Researcher: The target is a Sphingomonadaceae superoxide dismutase, possibly just one domain: MKVFVQLDARDGASVEEFQTPDSIAEEKLVWKYWSEGTLRDINFQTDRIGVILIFEAGSVAEVRGLVDAFPFVRSGLLKVTGLQQLAPFVGLAALFDPAHFA

The starting antibody Fv is: VH: EVQLVESGGDLVKPGGSLKLSCAASGFVSLFGSMSWVRQTPDKRLEWVATISAGGSDTYYPDTVKGRFTISRDNAKNTLYLQMSSLKSEDTAMYYCTRDLGTWFVPVRAYAYWGQGTSVTVSS VL: NIMMTQSPSSLAVSAGEKVTMNCKSSQSLYSSDNKRNYLAWYQQKPGQSPKLLIYWASTRYSGVPDRFTGSGSGTDFTLTISSVQTEDLAVYYCHQDLNRDDVTFGGGTKLEIK

Backbone model:
């Protein structure tokens, strides 16, 4: 299943607060999840310090565990502000139905 | 603490080639673009090249495009600048720089600078 | 290319005075989508490498004294030093990185202490 995650920096956090050895540990986890195929997409948020993640996993509880392992999530510098199972969009073929273009 | 140390600057003749290196040490994020910035004798700062964290994207101003190649070896934490067809206007102090950004926020500001390596192109 | 124009090119002041220097870009550096101006200020003391002072137009880099303030948006930006100290003798550069393939610096403002 596909799972959406939103991570936001703590209110008032500066970028410099993330320049610690925990950044290396967290980046290694990001690479681990990506290389294993569980983390499928990573996007910067444009209006705040933070990121949107898309996971492919067996459950929302599994993804919560993966995200809670991030050092910055444990320390509270990053907050999990979104965690939601997504359903696939199955209507795409109907959008391009030849009957609509007659 | 993060340190950037440039090397490979030298005196070369016009038309010559030179390869600069920049060694990164200390705490260094795996995600961060790196750049070369040069300072000409009149003290102007001039961007020379940028490479993305993964090494797949490179960017150059027209003044050096086709003559300079930026590359990085993330296993060695080392940045390179291969310069060819050198001209007298390439005479400058060359600085290695790194962006403040991380895997979850881009900043686009050079938080880390080396001491520079001097390149002189003269006949 | 986005042109960056700094003014004045140089100035001399007494210690304790307020100093204001300006940076103007030929295009807006404000991203409404990111709610950020991609403008930075650097200080270069004699014989040293440049050092980051301000990023995103107004955010002080860690360790930069409170007397340094960045302000402005769009095309007009200001660096202010509220009470100049003798160690502030330097050239100050503005820098834009709005587009990854067009990075430019201003010509610098040289600050001298009388």
């Amino acid at each position: 299943m596909k799972v959406f995650v939103q991570l936001d920096a703590r209110d008032g956090a500066s970028v410099e607060e993330f320049q610690t050895p925990d950044s290396i540990a967290e980046e290694k986890l990001v690479w681990k999840y990506w290389s294993e195929g569980t983390l499928r997409d990573i996007n910067f948020q444009t209006d705040r310090i933070g990121v949107i993640l898309i996971f492919e996993a067996g459950s929302v509880a599994e993804v919560r565990g993966l995200v809670d392992a991030f050092p910055f999530v444990r320390s509270g510098l990053l907050k999990v502000t979104g965690l939601q199972q997504l359903a696939p969009f199955v209507g795409l073929a109907a959008l391009f139905d030849p009957a609509h273009f007659a | 603490e993060v340190q950037l140390v440039e090397s490979g600057g030298d005196l070369v003749k016009p038309g010559g080639s030179l390869k600069l290196s920049c060694a990164a040490s200390g705490f260094v994020s795996l995600f961060g673009s790196m750049s070369w910035v040069r300072q000409t004798p009149d003290k102007r700062l001039e961007w020379v090249a940028t490479i993305s964290a993964g090494g797949s994207d490179t960017y150059y101003p027209d003044t050096v495009k086709g003559r300079f190649t930026i590359s990085r070896d993330n296993a060695k934490n080392t940045l390179y600048l291969q310069m060819s067809s050198l001209k007298s206007e390439d005479t400058a102090m060359y600085y290695c720089t790194r962006d403040l950004g991380t895997w979850f926020v881009p900043v686009r500001a050079y938080a880390y600078w080396g001491q520079g390596t001097s390149v002189t192109v003269s006949s | 290319n986005i042109m960056m124009t700094q003014s004045p090119s140089s100035l001399a002041v007494s210690a304790g005075e307020k100093v204001t220097m300006n940076c103007k870009s030929s295009q807006s550096l404000y991203s409404s989508d990111n709610k950020r101006n991609y403008l930075a200020w650097y200080q270069q003391k004699p014989g040293q490498s440049p050092k980051l002072l301000i990023y995103w137009a107004s955010t002080r880099y860690s360790g930069v004294p409170d007397r340094f303030t960045g302000s402005g948006s769009g095309t007009d930006f200001t660096l202010t030093i509220s009470s100049v100290q003798t160690e502030d003798l330097a050239v100050y550069y503005c820098h834009q990185d709005l587009n990854r393939d067009d990075v430019t610096f201003g010509g610098g403002t040289k600050l001298e202490i009388k």

How does it sit?

Modeller: All structures and outcomes here are computed predictions and may not reflect real binding. Numbering is sequential along each chain, heavy (HC) and light (LC). HC CDR-H3 lies across a hydrophobic patch including target F18, I49 and V51. CDR-H1 meets target Q19 and E27, while the LC contacts target V15, E16 and I49.

Researcher: With that design as the template, does LC Y61E push affinity up or down?

Modeller: Down, the prediction says. LC Y61, in CDR-L2, packs against target E16, and the variant has no reliable placement. The neighbouring carboxylates probably repel each other.

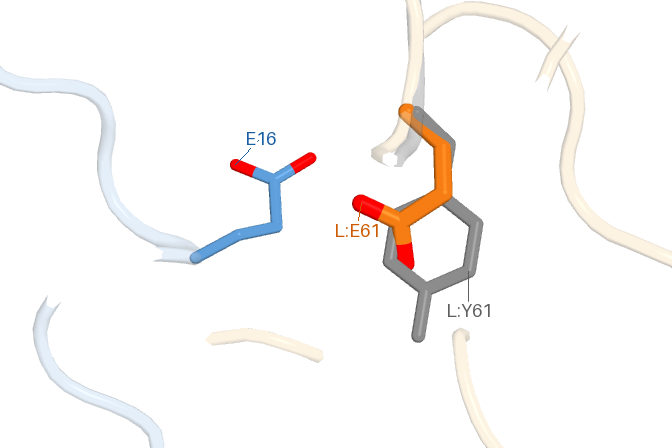
LC Y61E overlaid on the template's pose near target E16, with the old side chain gray, the new one orange and target residues blue. Only one of the repeated predictions is pictured each time, with dashes for its possible hydrogen bonds; some don't hold up in repeat predictions, and the text doesn't count them.

Researcher: How do you rate LC Y55E with LC S62P?

Modeller: Most likely harmful to predicted binding. Framework Y55 and the backbone of S62 both hydrogen-bond to target E16, and the variant's position becomes uncertain. Glutamate brings like charge and proline lacks a backbone NH, so either could be responsible.

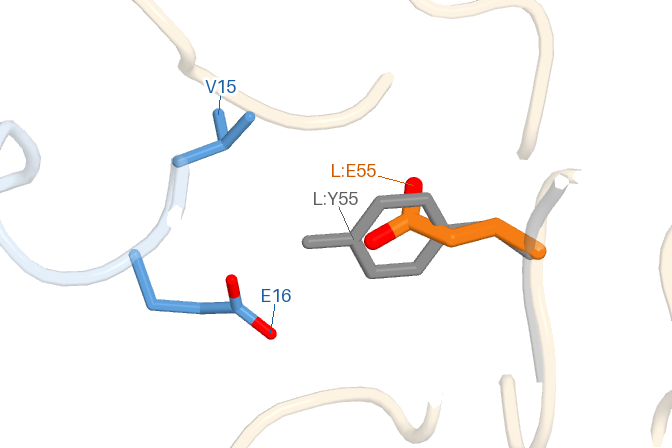
LC Y55E overlaid on the template's pose near target V15 and E16.

Researcher: Does HC F31K with HC W103I damage binding?

Modeller: It does; predicted binding suffers badly. HC F31 rests on target E27. HC W103 hydrogen-bonds to target E26 and fills a site including V30, I42, V51, L53 and F70. No dependable pose remains. Isoleucine seems too small for that site, but the changes aren't separated.

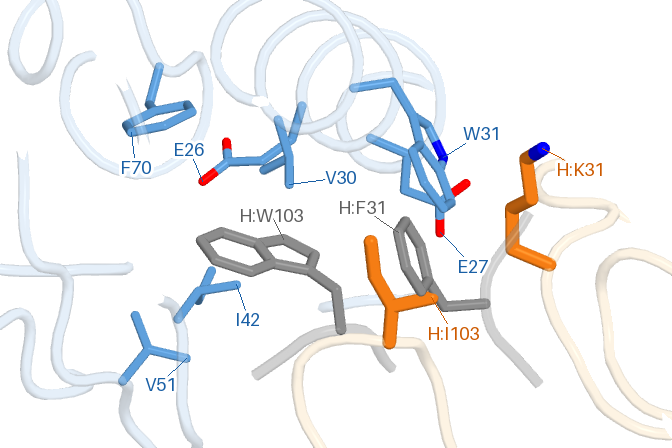
HC W103I and F31K near target E26, E27, V30 and F70.

Researcher: Is HC P106Q expected to increase affinity?

Modeller: Yes, an increase is expected. Proline and glutamine both pack against target F44, so the contacts don't explain it. Perhaps CDR-H3 settles better without proline's backbone constraint. This becomes the template.

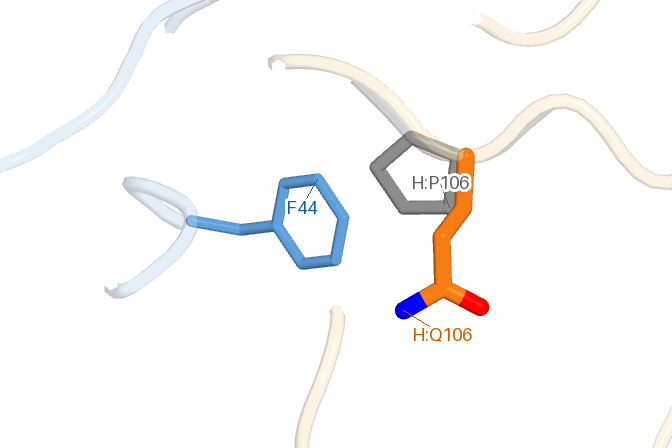
HC P106Q beside target F44.

Researcher: How does HC V107I with LC D33Y rank against the template?

Modeller: Below it, as modelled. HC position 107 packs on target V15 either way. In CDR-L1, D33 only grazes target T46, whereas Y33 makes a backbone hydrogen bond to it. Despite that bond, neither change is kept.

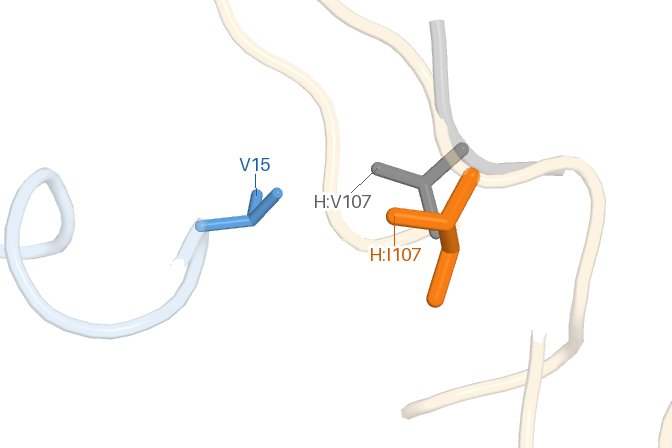
HC V107I beside target V15.

Researcher: Would HC S29T with HC F31T be a stronger or weaker candidate?

Modeller: Much weaker, by prediction. HC S29 hydrogen-bonds to target E27 and HC F31 packs against it, but the variant cannot be placed with confidence. Threonine keeps a hydroxyl at 29, so I suspect the missing ring at 31, though the pair can't establish that.

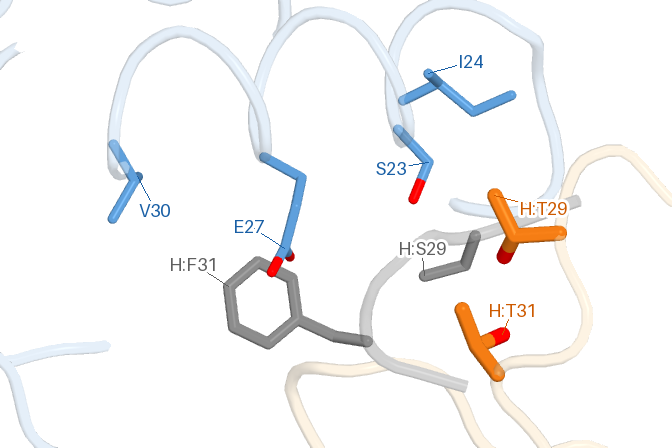
HC S29T and F31T near target S23, I24, E27 and V30.

Researcher: Does HC V107I alone move affinity up or down?

Modeller: Down, in the model. Isoleucine still contacts target V15, and HC V28 gains contact with target P21, but HC L100 loses its backbone hydrogen bond to target Q19. The extra carbon may nudge the loop out of place.

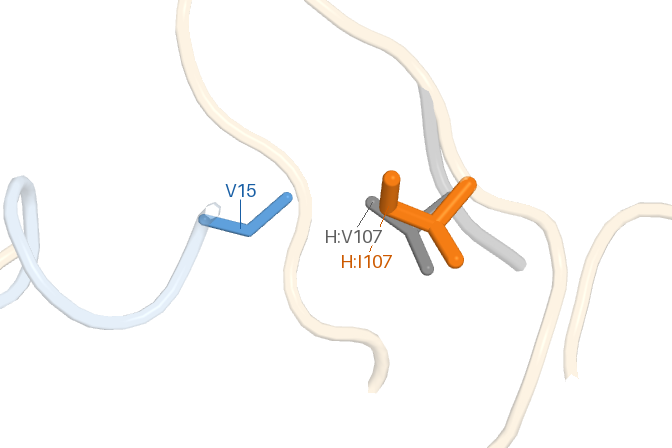
HC V107I on its own, beside target V15.

Researcher: What's your rating of HC L30I with LC Y61A?

Modeller: Most likely beneficial to computed affinity. HC I30 keeps leucine's packing and backbone hydrogen bond with target E27, while LC A61 scarcely reaches target E16. HC W103 stops packing on E27, and LC Y55 loses its bond to E16. These contacts don't explain the gain, and neither change can be credited alone, but the ring at 61 appears dispensable. Both enter the template.

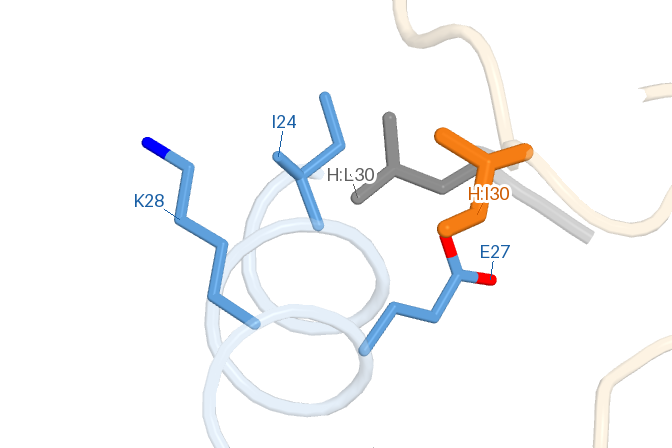
HC L30I near target I24, E27 and K28.

Researcher: Is HC F27R damaging to binding?

Modeller: Yes, severely, according to the prediction. In this template, HC F27 lies against target T20; arginine shifts to target P21 and I24. A charged group may be a poor match for those nonpolar side chains.

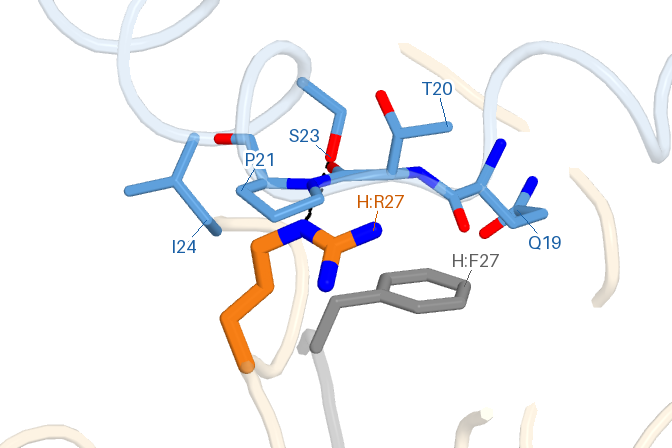
HC F27R near target T20, P21 and I24.

Researcher: Should we expect higher affinity from HC L100F?

Modeller: No, a large decrease is expected. Phenylalanine keeps leucine's contacts with target V15, E16 and Q19 but loses the backbone hydrogen bond to Q19. The backbone bond between HC F104 and target G50 also goes, although LC Y55 and W56 gain contacts. The bulkier ring probably displaces CDR-H3.

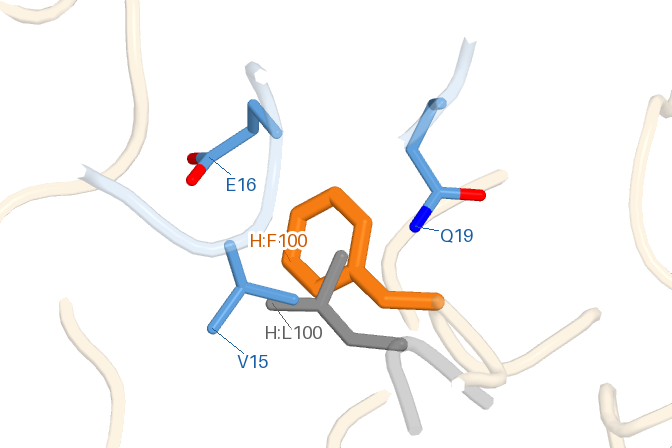
HC L100F against target V15, E16 and Q19.

Researcher: Where does HC V105Y stand relative to the template?

Modeller: Far below it in predicted binding. Tyrosine retains valine's packing on target V15 and I49, reaches F18 and hydrogen-bonds to the V15 backbone. Yet HC F104 loses its bond to target G50. I infer that the site is too tight for a ring.

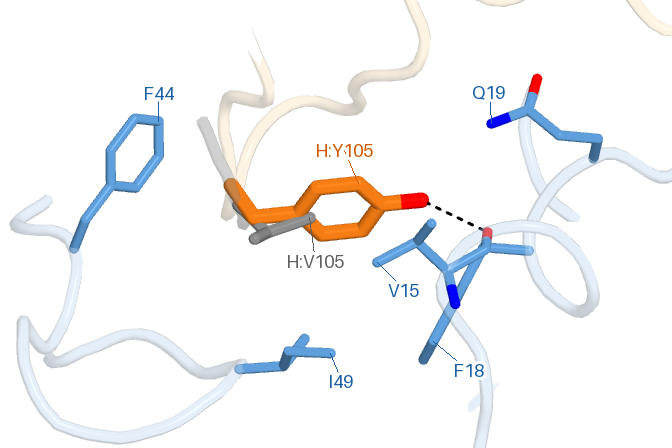
HC V105Y among target V15, F18 and I49.

Researcher: Is HC F104I a stronger or weaker candidate?

Modeller: Stronger, the model suggests. Isoleucine keeps the packing on target F18, I49, V51 and L78, gives up F72, and packs on G50 instead of hydrogen-bonding to it. HC F27 also picks up target S23. A compact branched side chain may fit this hollow better, and losing the G50 bond is evidently tolerable here. The change is carried forward.

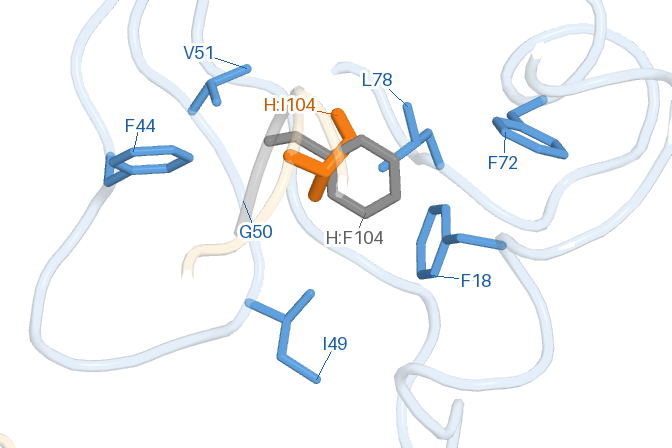
HC F104I among target F18, I49, G50, V51, F72 and L78.

Researcher: Which way does LC Y55R push affinity?

Modeller: Up, as computed. The template's tyrosine packs on target V15; arginine does so too and adds a salt bridge to target E16. Charge pairing is the likely reason, consistent with the poorer variant carrying glutamate here. CDR-H1 also shifts: HC F27 leaves the target, while HC V28 packs on target Q19 and T20 and bonds backbone to backbone with I24. This is the new template.

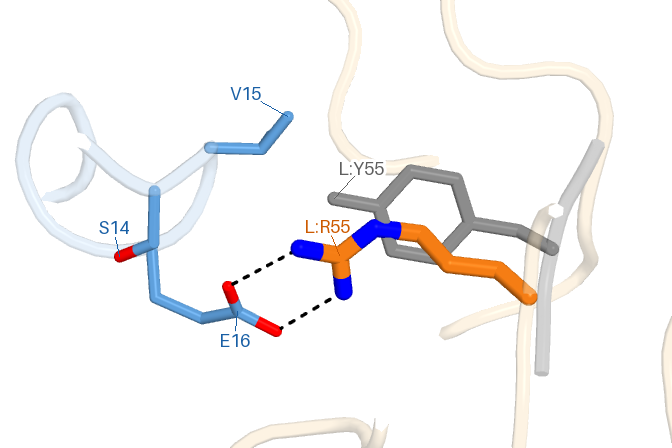
LC Y55R near target S14, V15 and E16.

Researcher: How would you rate HC S29G?

Modeller: Most likely harmful to modelled binding. Serine hydrogen-bonds to target E27, whereas glycine only brushes it and I24. HC W103 loses its current contacts with E27, and HC I104 loses the bond to target G50 that this template has regained. LC K35 gains contact with target T46. The hydroxyl probably helps hold both HC loops in place.

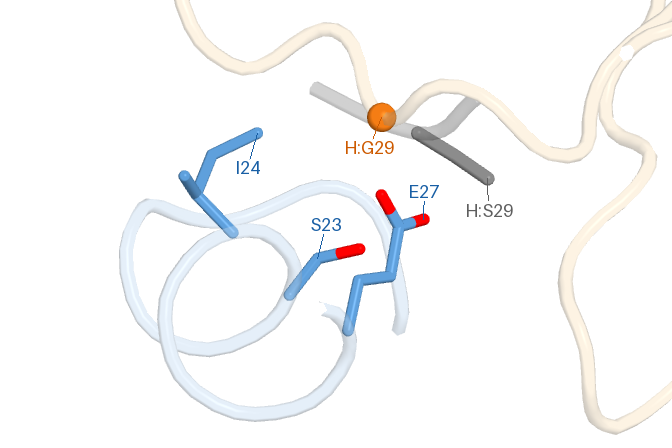
HC S29G near target S23, I24 and E27.

Researcher: Does HC F31I hurt binding?

Modeller: It does; predicted binding falls sharply. Isoleucine still packs on target E27, and HC I30 and LC K35 gain contacts, but HC I104 loses its bond to target G50 and LC N34 lets go of target T46. Every variant replacing F31 fares much worse, suggesting that its flat ring helps seat the whole Fv.

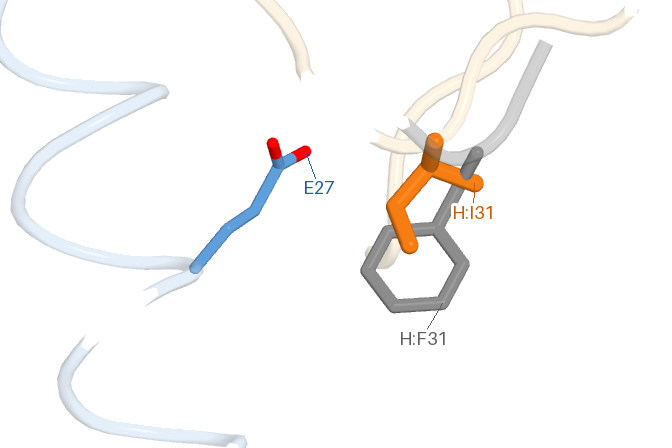
HC F31I beside target E27.

Researcher: Is an affinity increase expected from HC T102W?

Modeller: No, a steep decrease is expected. Threonine lightly touches target F18, Q19, S23, E27 and F44, and with tryptophan no credible pose emerges. That apparent gap is probably too small for an indole.

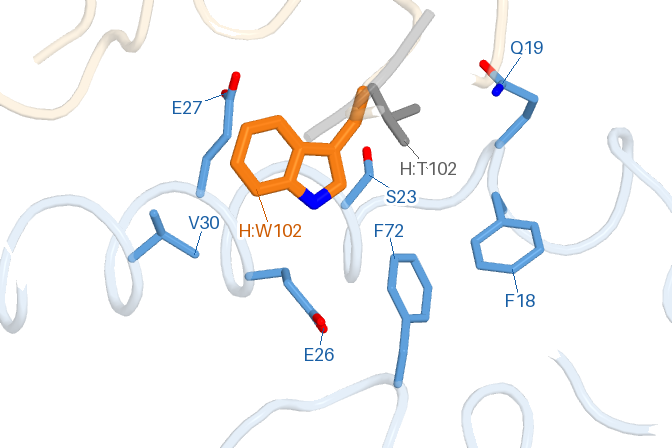
HC T102W near target F18, Q19, S23 and E27.

Researcher: Which design is best overall?

Modeller: The one combining HC L30I, F104I and P106Q with LC Y55R and Y61A. It has a confidently modelled interface and is predicted to bind far better than the starting design.

Its sequences are: VH: EVQLVESGGDLVKPGGSLKLSCAASGFVSIFGSMSWVRQTPDKRLEWVATISAGGSDTYYPDTVKGRFTISRDNAKNTLYLQMSSLKSEDTAMYYCTRDLGTWIVQVRAYAYWGQGTSVTVSS VL: NIMMTQSPSSLAVSAGEKVTMNCKSSQSLYSSDNKRNYLAWYQQKPGQSPKLLIRWASTRASGVPDRFTGSGSGTDFTLTISSVQTEDLAVYYCHQDLNRDDVTFGGGTKLEIK

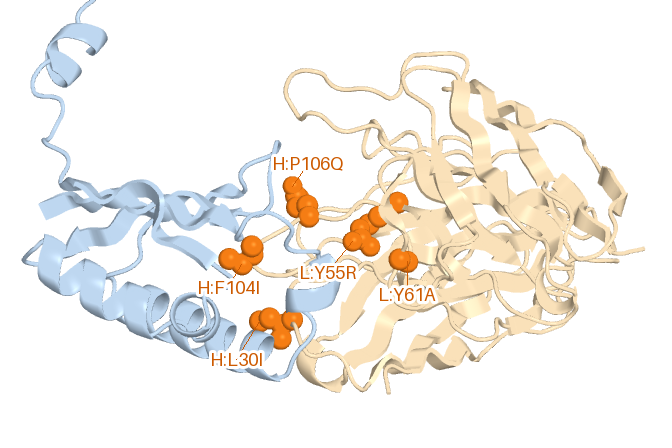
The final complex, with the target pale blue, the binder pale orange and side chains that differ from the start as orange spheres.

Researcher: What does this target want from a binder?

Modeller: The predictions favor a closely fitted, largely hydrophobic CDR-H3: tryptophan at HC 103 reaching target E26 and F70, isoleucine at 104 against target F18 and V51, and leucine at 100 with valines at 105 and 107 around target V15. Glutamine is preferred to proline at HC 106. Target E27 is best served by a hydroxyl at HC 29, the backbone at 30 and an aromatic ring at 31, and target E16 by a positive charge at LC 55 and the backbone at LC 62.

They disfavor acidic residues near target E16, arginine at HC 27, and extra bulk at HC 100, 102, 105 or 107, even when that bulk adds contacts.